# Mutating an antibody Fv against ribosomal protein bS6

The target is bS6 from Desulfitobacterium hafniense, a protein of the small ribosomal subunit. The site is a face of its β-sheet and the adjoining loops, where hydrophobic side chains lie among charged ones.

Target sequence: MKAYEVLYVIRPDLDDEAVAATVDKLSEVVTNNGGADVAIDKWGKRRLAYEVNDYREGFYILMNFNGEARTAQEVERIMKISDAVVRFLTTKKED

Starting Fv: VH: QVQLKQSGPGLVQPSQSLSITCTVSGFSLTSYFIHWVRQSPGKGLEWLGVIFSRGSTYYNTPFTSRLSINKDNSKSQVFFKMNSLQSNDTAIYYCARPGPYEVNIFEYWGQGTLVTVSA VL: DILLTQSPVILSVSPGERVSFSCRASQSYGDDLHWYQQRTNGSPRLLIKYASESVSGIPSRFSGSGSGTDFTLSINSVESEDIADYYCQQSDFALVTFGAGTKLELK

Co-folded model of the target and the binder:
């Protein structure tokens, strides 16, 4: 078990229900893949730059959990294919 | 008032390790990220890495093998360690804090720590 | 990697003149570009965020403009305390890149 922090950004044109559903889905990916102790910090809408797209903001979510490398890998895989998640960064606490 | 105060090493021999302590006040380390940036004549301002509010880290690629950032939230201290210093690591090293709910727009900076690696 | 090219390397002006600093990005951002001032022996100081957004405590003579790849910092009437190096900064999410800086000096 390692502590992970994942900062991810949900596209700004989703309503509150769709934002909440995305957060819940990613939290379930953690618990379904050997993770635990999920904590969510919603930063609200913040500015964001995209390469060629004109999105100027998104919903920033900081998710904390304890898990294994496979937990974090599956969270990243789901975020990569998600229509809702536009950016993410996974970090791990070093001992 | 928000402050970041850095310890001051000086001359370092080649291959030795660098340790800098950034002591913060006016905010909690559990609520903010802390970044490290260095400044040298050859490379200017260079971002080194970040420690997140709960202690996870992310390092700039060239430094992943020799950089370690840790913290003690109860002491309000962030610890920067870099191994295997060479002459081109001579620089001023800064800790920096983003604004509220910002990742990397640096509102507050430490005073800097000059590190000289002897030739 | 994103490159930030600042020009010119040095600006020499008289007090009271208007001055502009250029920062060009190798890739298009929206307005995710920020400006810092660094006086001799000082730490960097945030001046402008998001290309044009003012920062509390920064004199109103400082302004920013631009989007995409071309960004400008302006001082509409230079004062002696403005003698410093000026840096632009952008980030690709968590990764941070700085320009090489422009030195402002008085004639």
């Amino acid at each position: 078990m390692k502590a992970y922090e994942v900062l991810y950004v949900i596209r700004p044109d989703l309503d509150d229900e769709a934002v909440a559903a995305t957060v819940d889905k990613l939290s379930e990916v953690v618990t379904n893949n050997g993770g635990a102790d999920v904590a969510i910090d919603k930063w609200g809408k913040r500015r964001l730059a995209y390469e060629v797209n004109d999105y100027r903001e998104g919903f920033y979510i900081l998710m904390n959990f304890n898990g294994e490398a496979r937990t974090a890998q599956e969270v990243e895989r789901i975020m990569k294919i998600s229509d809702a998640v536009v950016r993410f960064l996974t970090t791990k606490k070093e001992d | 008032q928000v402050q970041l105060k850095q310890s001051g090493p000086g001359l370092v021999q080649p291959s030795q390790s660098l340790s800098i302590t950034c002591t913060v006040s006016g905010f909690s380390l559990t609520s903010y990220f802390i970044h490290w940036v260095r400044q040298s004549p050859g490379k200017g301002l260079e971002w080194l890495g970040v420690i997140f509010s709960r202690g996870s880290t992310y390092y700039n690629t060239p430094f992943t093998s020799r950089l370690s950032i840790n913290k003690d939230n109860s002491k309000s201290q962030v610890f920067f360690k870099m191994n295997s210093l060479q002459s081109n690591d001579t620089a001023i090293y800064y800790c920096a804090r983003p604004g509220p709910y910002e990742v990397n727009i640096f509102e507050y900076w430490g005073q800097g720590t000059l590190v000289t690696v002897s030739a | 990697d994103i490159l930030l090219t600042q020009s010119p390397v040095i600006l020499s002006v008289s007090p009271g003149e208007r001055v502009s600093f250029s920062c060009r990005a190798s890739q298009s951002y929206g307005d995710d570009l920020h400006w810092y001032q660094q006086r001799t022996n000082g730490s960097p100081r945030l001046l402008i965020k998001y290309a044009s957004e003012s920062v509390s405590g920064i004199p109103s003579r400082f302004s920013g403009s631009g989007s995409g790849t071309d960004f400008t910092l302006s001082i509409n009437s230079v004062e002696s305390e403005d003698i410093a190096d000026y840096y632009c900064q952008q980030s690709d999410f968590a990764l941070v890149t700085f320009g090489a800086g422009t030195k402002l000096e008085l004639k």

Every complex here is a model, so structures and binding outcomes alike are computed rather than measured. Numbering runs sequentially along each chain. Fv residues are labelled heavy or light, and all others belong to the target.

## Heavy S56G/V103M

With heavy S56G/V103M, the Fv is predicted to bind much more strongly. In CDR-H2, heavy Gly56 gives up the serine's side-chain hydrogen bonds to Glu5 and Thr91, and its packing there and against Lys92, but keeps the backbone bond to Glu5. In CDR-H3, heavy Met103 reaches Leu7, whereas valine lay against Trp43. A more flexible loop or a longer hydrophobic reach could be responsible. This mutant becomes the running best.

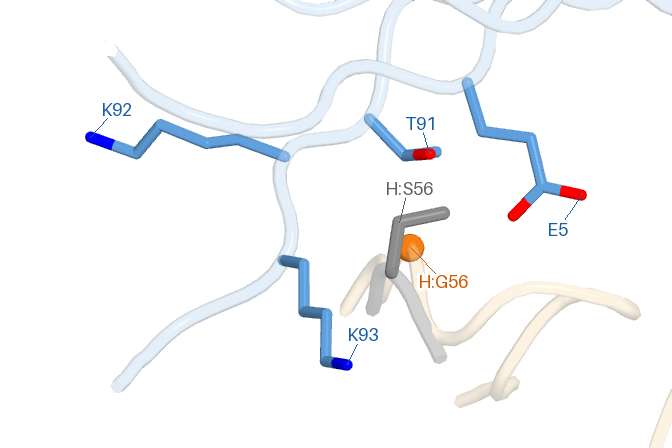
Heavy S56G beside Glu5, Thr91, Lys92 and Lys93, with the old side chain gray, the new one orange and target residues blue. The close-ups each come from a single predicted structure, whose polar contacts are dashed; the discussion ignores those that don't recur across predictions.

## Heavy Y58M/light E53Y

Relative to the running best, heavy Y58M/light E53Y greatly weakens the predicted association. Heavy Met58 still rests on Leu89, but light Tyr53 only grazes Arg47, where glutamate made a salt bridge. Losing that charge pair or the heavy-chain ring may outweigh a new hydrogen bond from heavy Ser53 to Glu5.

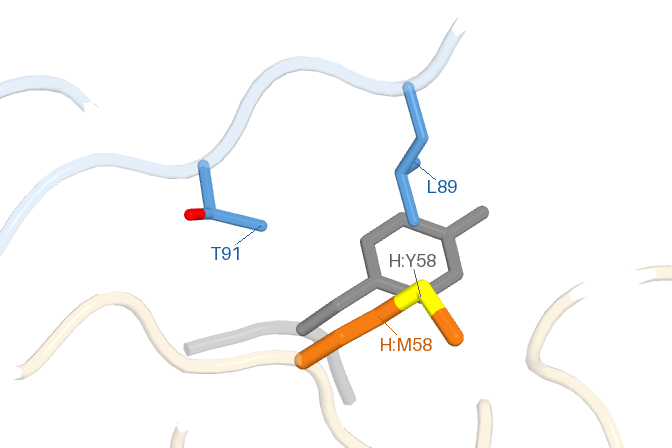
Heavy Y58M beside Leu89 and Thr91.

## Heavy Y101R/light D92N

Think of heavy Y101R/light D92N as a downgrade to predicted binding. Heavy Arg101 pairs with Asp41 and keeps the Trp43 contact and backbone bond to Arg46, but no longer packs against Arg46. Light Asn92 loses the salt bridge to Arg87, and heavy Met103 leaves Leu7. Light Asp32 gains a bond to the Ala49 backbone, yet the new polar contacts apparently fall short.

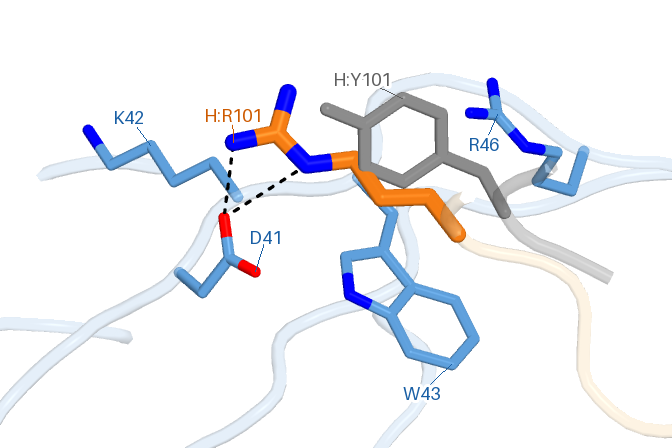
Heavy Y101R beside Asp41, Lys42, Trp43 and Arg46.

## Heavy R54S/E102I

Heavy R54S/E102I within the binding loops strongly disfavors modelled binding, and the Fv cannot be placed reliably. Heavy Arg54 lay along Glu5 and Asn64, while heavy Glu102 only brushed Trp43. Serine may be too short to cover that surface, though the isoleucine could also disturb CDR-H3.

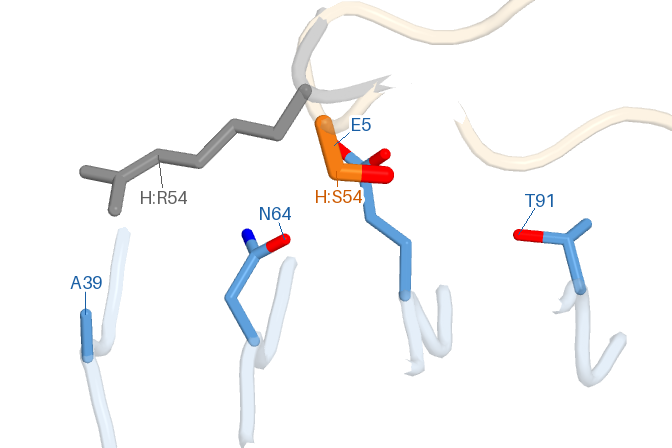
Heavy R54S laid onto the earlier pose, near Glu5, Asn64 and Thr91.

## Heavy F33L/light Y50I

Following heavy F33L/light Y50I, the complex shows severely impaired predicted binding and no dependable pose. Heavy Phe33 in CDR-H1 sat against Trp43 and Leu62, and light Tyr50 in CDR-L2 against Arg47. Flat rings suit tryptophan and arginine neighbours, and branched side chains may be poor substitutes.

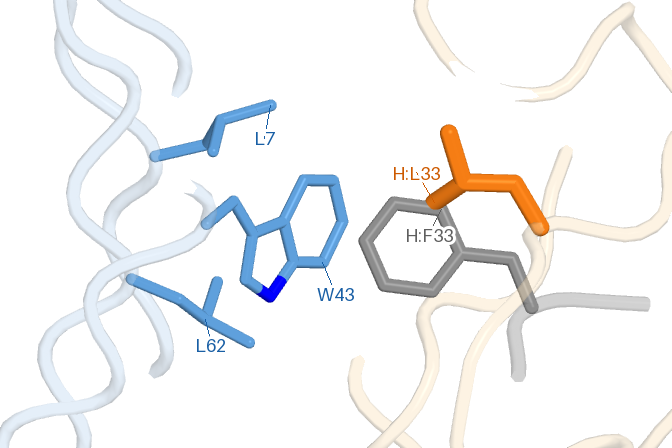
Heavy F33L with Leu7, Trp43 and Leu62.

## Light G30F/F93T

If the Fv carries light G30F/F93T, it is expected to bind far less strongly. Light Phe93 in CDR-L3 covers Leu7, Val9, Tyr60, Arg87, Phe88 and Leu89, whereas threonine just skims Arg87. Light Phe30 finds Arg56 and Arg87, which glycine did not, but probably cannot make up for the uncovered hydrophobic patch.

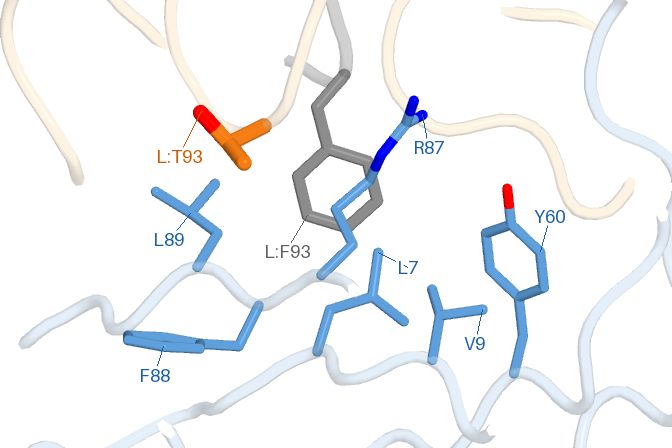
Light F93T with Leu7, Val9, Tyr60, Arg87, Phe88 and Leu89.

## Heavy F52Y/Y58S

Against the running best, heavy F52Y/Y58S sharply weakens the computed association and leaves the pose uncertain. Heavy Phe52 was packed among Glu5, Leu7, Leu62 and Thr91, where an added hydroxyl may be hard to accommodate. Serine also removes the ring that heavy Tyr58 laid on Leu89.

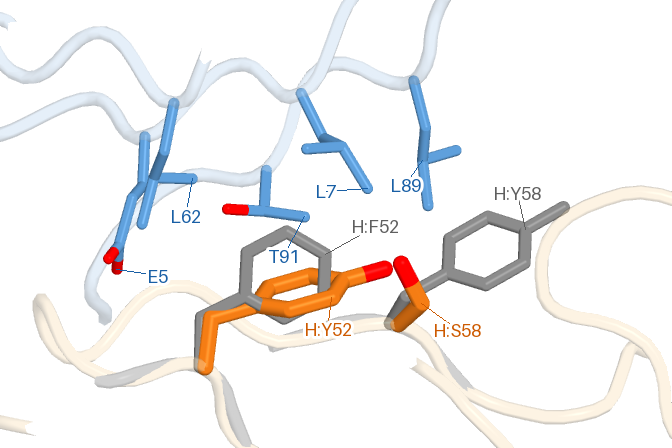
Heavy F52Y/Y58S laid onto the earlier pose, near Glu5, Leu7, Leu62, Leu89 and Thr91.

## Heavy Y58E/light D92Y

Heavy Y58E/light D92Y amounts to a major downgrade in predicted binding, with no trustworthy placement. Glutamate would put a charge against Leu89, and a bulky tyrosine replaces the aspartate that paired with Arg87. Either could be at fault.

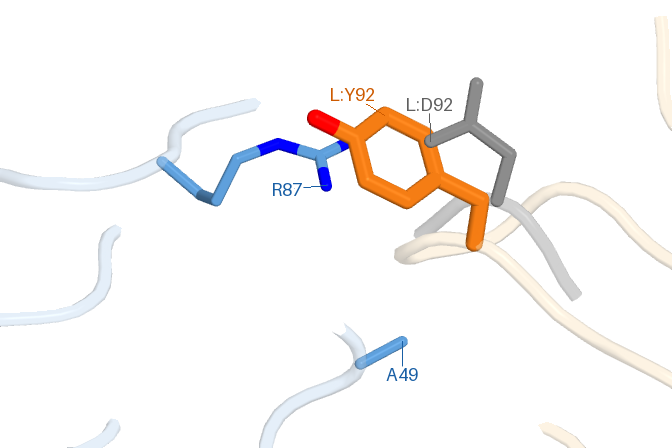
Light D92Y laid onto the earlier pose, near Ala49 and Arg87.

## Heavy M103W/light S28N

In the model, heavy M103W/light S28N strongly disfavors binding. Heavy Trp103 adds Trp43 and Leu89 to the Leu7 contact, and heavy Thr57 bonds to the Lys92 backbone. However, light Tyr50 and light Glu53 both lose Arg47, and light Asn28 drops the serine's faint contact with Glu51. The large indole may push the light chain out of position.

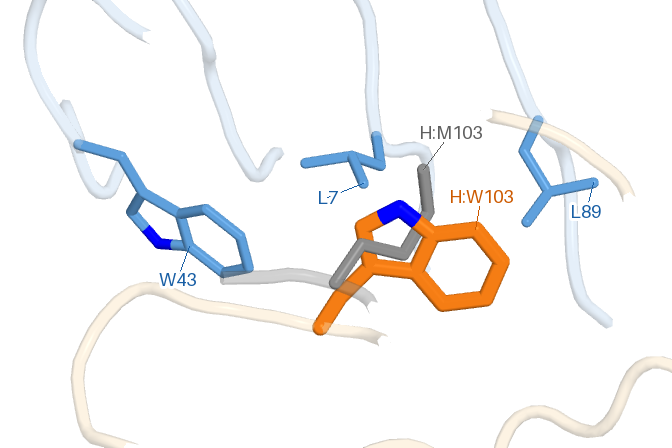
Heavy M103W beside Leu7, Trp43 and Leu89.

## Heavy F33K/F52L

After heavy F33K/F52L, predicted binding is badly impaired and no convincing pose emerges. Both phenylalanines touched Leu62, with heavy Phe33 also against Trp43. A charge and a smaller side chain presumably fit this hydrophobic surface poorly.

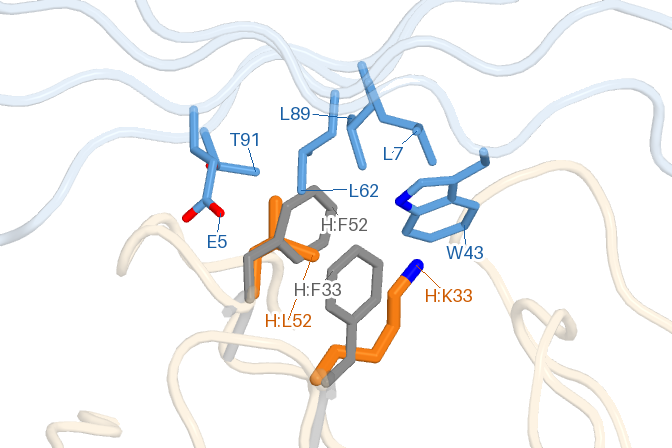
Heavy F33K/F52L laid onto the earlier pose, near Glu5, Leu7, Trp43 and Leu62.

## Heavy Y101K/light F93Y

Given heavy Y101K/light F93Y, the Fv is predicted to bind much less strongly. Heavy Lys101, like arginine, trades packing on Arg46 for a salt bridge to Asp41. Light Tyr93 keeps Arg87, Phe88 and Leu89 but loses Leu7, Val9 and Tyr60, perhaps because its hydroxyl resists burial. Light Tyr29 also leaves Ala49, while the heavy chain gains contacts with Leu89, Lys92 and Glu94.

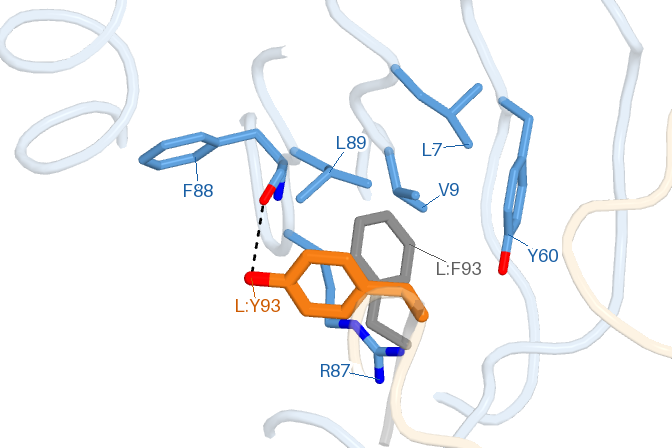
Light F93Y with Leu7, Val9, Tyr60, Arg87, Phe88 and Leu89.

## Heavy T57D/Y101W

Compared with the running best, heavy T57D/Y101W greatly weakens the modelled association, and the binding mode becomes unclear. Tryptophan may be too large for the tyrosine's place against Trp43 and Arg46. Heavy Thr57 only skimmed Thr91, Lys92 and Glu94, but aspartate there could repel Glu94.

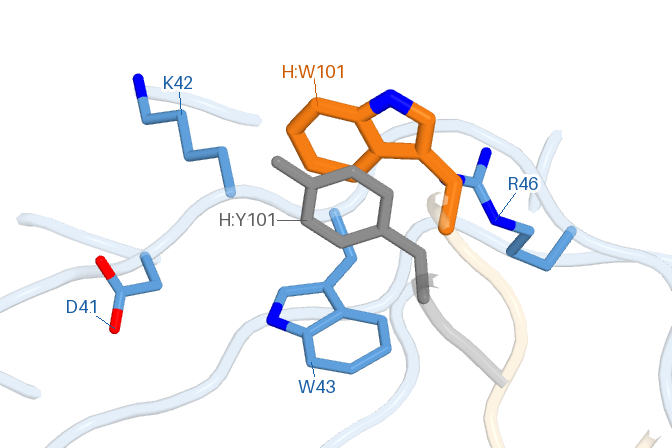
Heavy Y101W with Asp41, Lys42, Trp43 and Arg46.

## Heavy S53L/R54Y

Consider heavy S53L/R54Y an upgrade to predicted binding. Heavy Ser53 hardly reached the target, whereas leucine packs against Leu62 and makes a backbone hydrogen bond to Glu5. Heavy Tyr54 preserves the arginine's contacts with Glu5 and Asn64, suggesting that bulk can serve here without positive charge. Both mutations join the running best.

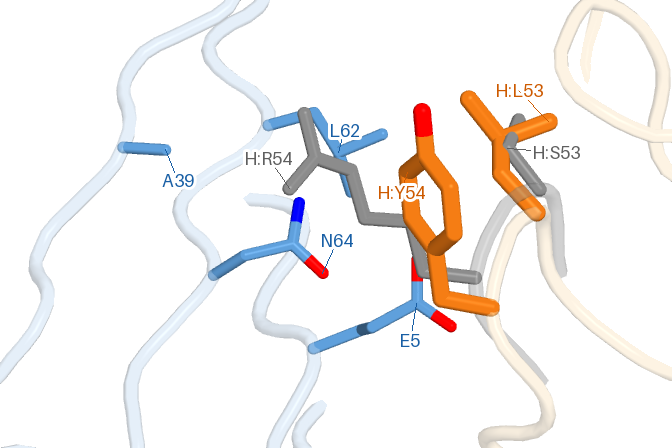
Heavy S53L/R54Y beside Glu5, Ala39, Leu62 and Asn64.

## Light D32N/V55L

Light D32N/V55L has a roughly neutral influence on predicted binding. In CDR-L1, light Asn32 touches Ala49 as aspartate did, so the charge seems dispensable. Light position 55 stays without a lasting target contact. Neither mutation is kept.

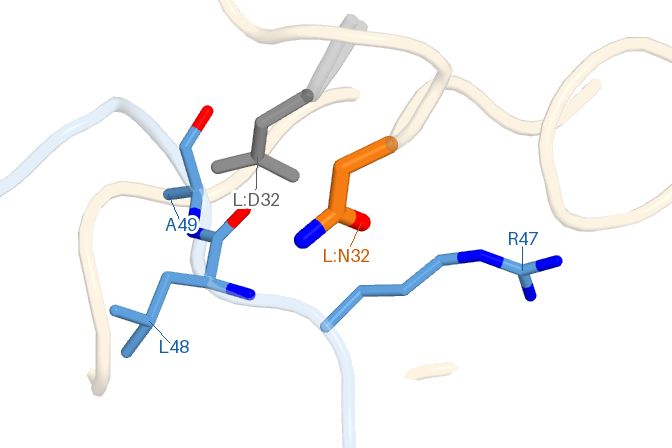
Light D32N beside Arg47, Leu48 and Ala49.

## Heavy G55L/light F93V

Following heavy G55L/light F93V, computed binding is heavily impaired. Heavy Leu55 touches Lys93, but it and heavy Leu53 lose their backbone bonds to Glu5. CDR-H2 appears to shift, making new contacts with Trp43 and Asp41. Light Val93 retains only Arg87 and Leu89, and light Tyr29 leaves Ala49, so both chains lose part of their hold.

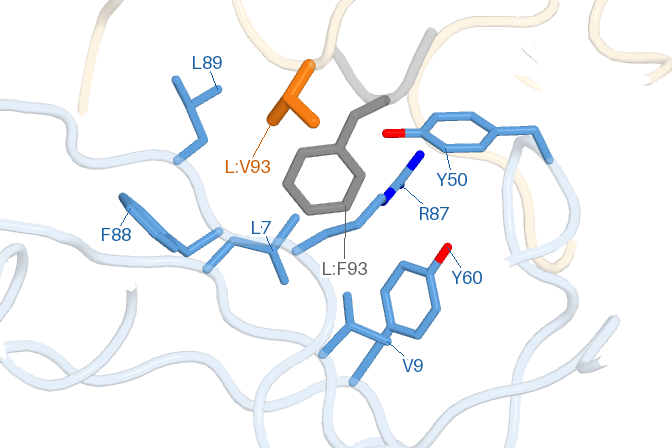
Light F93V with Leu7, Val9, Tyr60, Arg87, Phe88 and Leu89.

## Heavy F52Y/light Y29F

With heavy F52Y/light Y29F, the Fv is expected to bind far less strongly. Heavy Tyr52 swaps Thr91 for Leu7, and light Phe29 keeps Ala49 while adding the target's Tyr50. Light Asp92 also reaches that tyrosine, and heavy Met103 reaches Tyr60. These contacts do not explain the drop, although both mutants containing heavy F52Y fare badly.

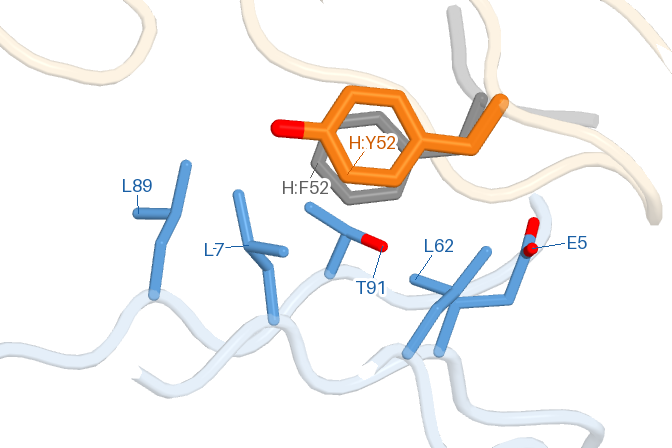
Heavy F52Y beside Glu5, Leu7, Leu62, Leu89 and Thr91.

## Heavy L53D/light A94R

Relative to the running best, heavy L53D/light A94R severely weakens the predicted association and yields no reliable pose. Aspartate removes the leucine that lay on Leu62 and brings negative charge near Glu5. Arginine may crowd Leu89, which light Ala94 only grazed.

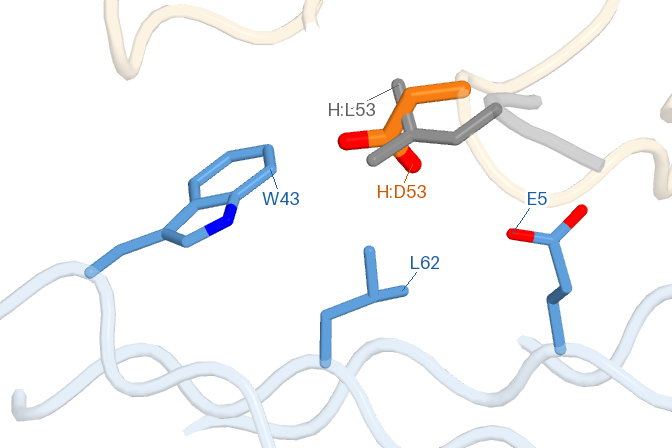
Heavy L53D laid onto the earlier pose, near Glu5, Trp43 and Leu62.

## Light D32N/D92L

Think of light D32N/D92L as an upgrade to modelled binding. Light Asn32 stays against Ala49, light Leu92 gives up the Arg87 salt bridge and merely brushes Ala49, and light Tyr29 gains Glu51. The earlier neutral mutant with light D32N hints that the leucine matters, though it is never tried alone. The contacts explain little, but shedding negative charge may ease the approach to Glu51. Both mutations are kept.

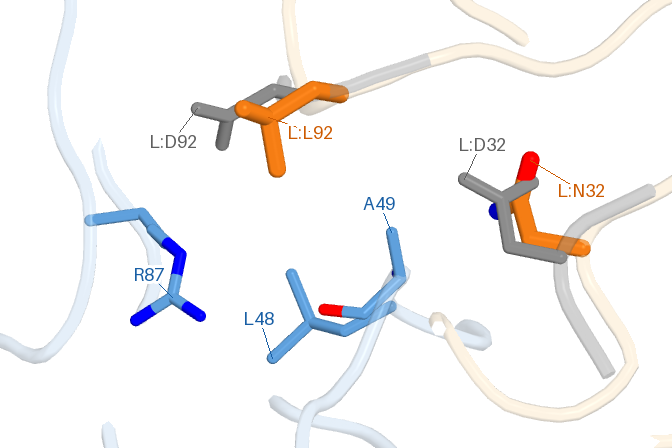
Light D32N/D92L beside Leu48, Ala49 and Arg87.

## The overall best design

The best Fv carries heavy S53L/R54Y/S56G/V103M and light D32N/D92L. It is predicted to bind far better than the starting Fv, and its interface is modelled with confidence.

Final Fv: VH: QVQLKQSGPGLVQPSQSLSITCTVSGFSLTSYFIHWVRQSPGKGLEWLGVIFLYGGTYYNTPFTSRLSINKDNSKSQVFFKMNSLQSNDTAIYYCARPGPYEMNIFEYWGQGTLVTVSA VL: DILLTQSPVILSVSPGERVSFSCRASQSYGDNLHWYQQRTNGSPRLLIKYASESVSGIPSRFSGSGSGTDFTLSINSVESEDIADYYCQQSLFALVTFGAGTKLELK

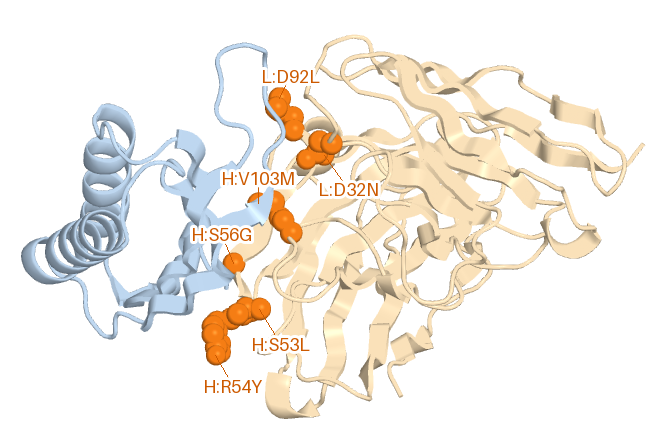
The whole final complex, with the target pale blue, the Fv pale orange and side chains that differ from the start as orange spheres.

## What bS6 wants from a binder

Because the mutations come in pairs, individual preferences are inferences. The predictions favor covering the sheet's hydrophobic face with closely fitted side chains: phenylalanine at light 93 over Leu7, Val9, Tyr60 and Phe88, and phenylalanines at heavy 33 and 52 plus leucine at heavy 53 around Leu62. They also favor methionine at heavy 103 on Leu7, and tyrosines at heavy 58 on Leu89 and heavy 101 against Trp43 and Arg46.

At Glu5, they favor backbone hydrogen bonds from heavy 53 to 56, with tyrosine at 54 and glycines at 55 and 56. Arg47 appears to suit light Asp31 and light Glu53, with light Tyr50 alongside. The salt bridge to Arg87 is expendable, and the best design has neutral residues at light 32 and 92.

The predictions argue against shrinking the aromatic anchors, adding hydroxyls to heavy Phe52 or light Phe93, fitting tryptophan at heavy 101 or 103, or placing charges against hydrophobic residues. Nor does a salt bridge to Asp41 or a broader set of contacts assure better predicted binding.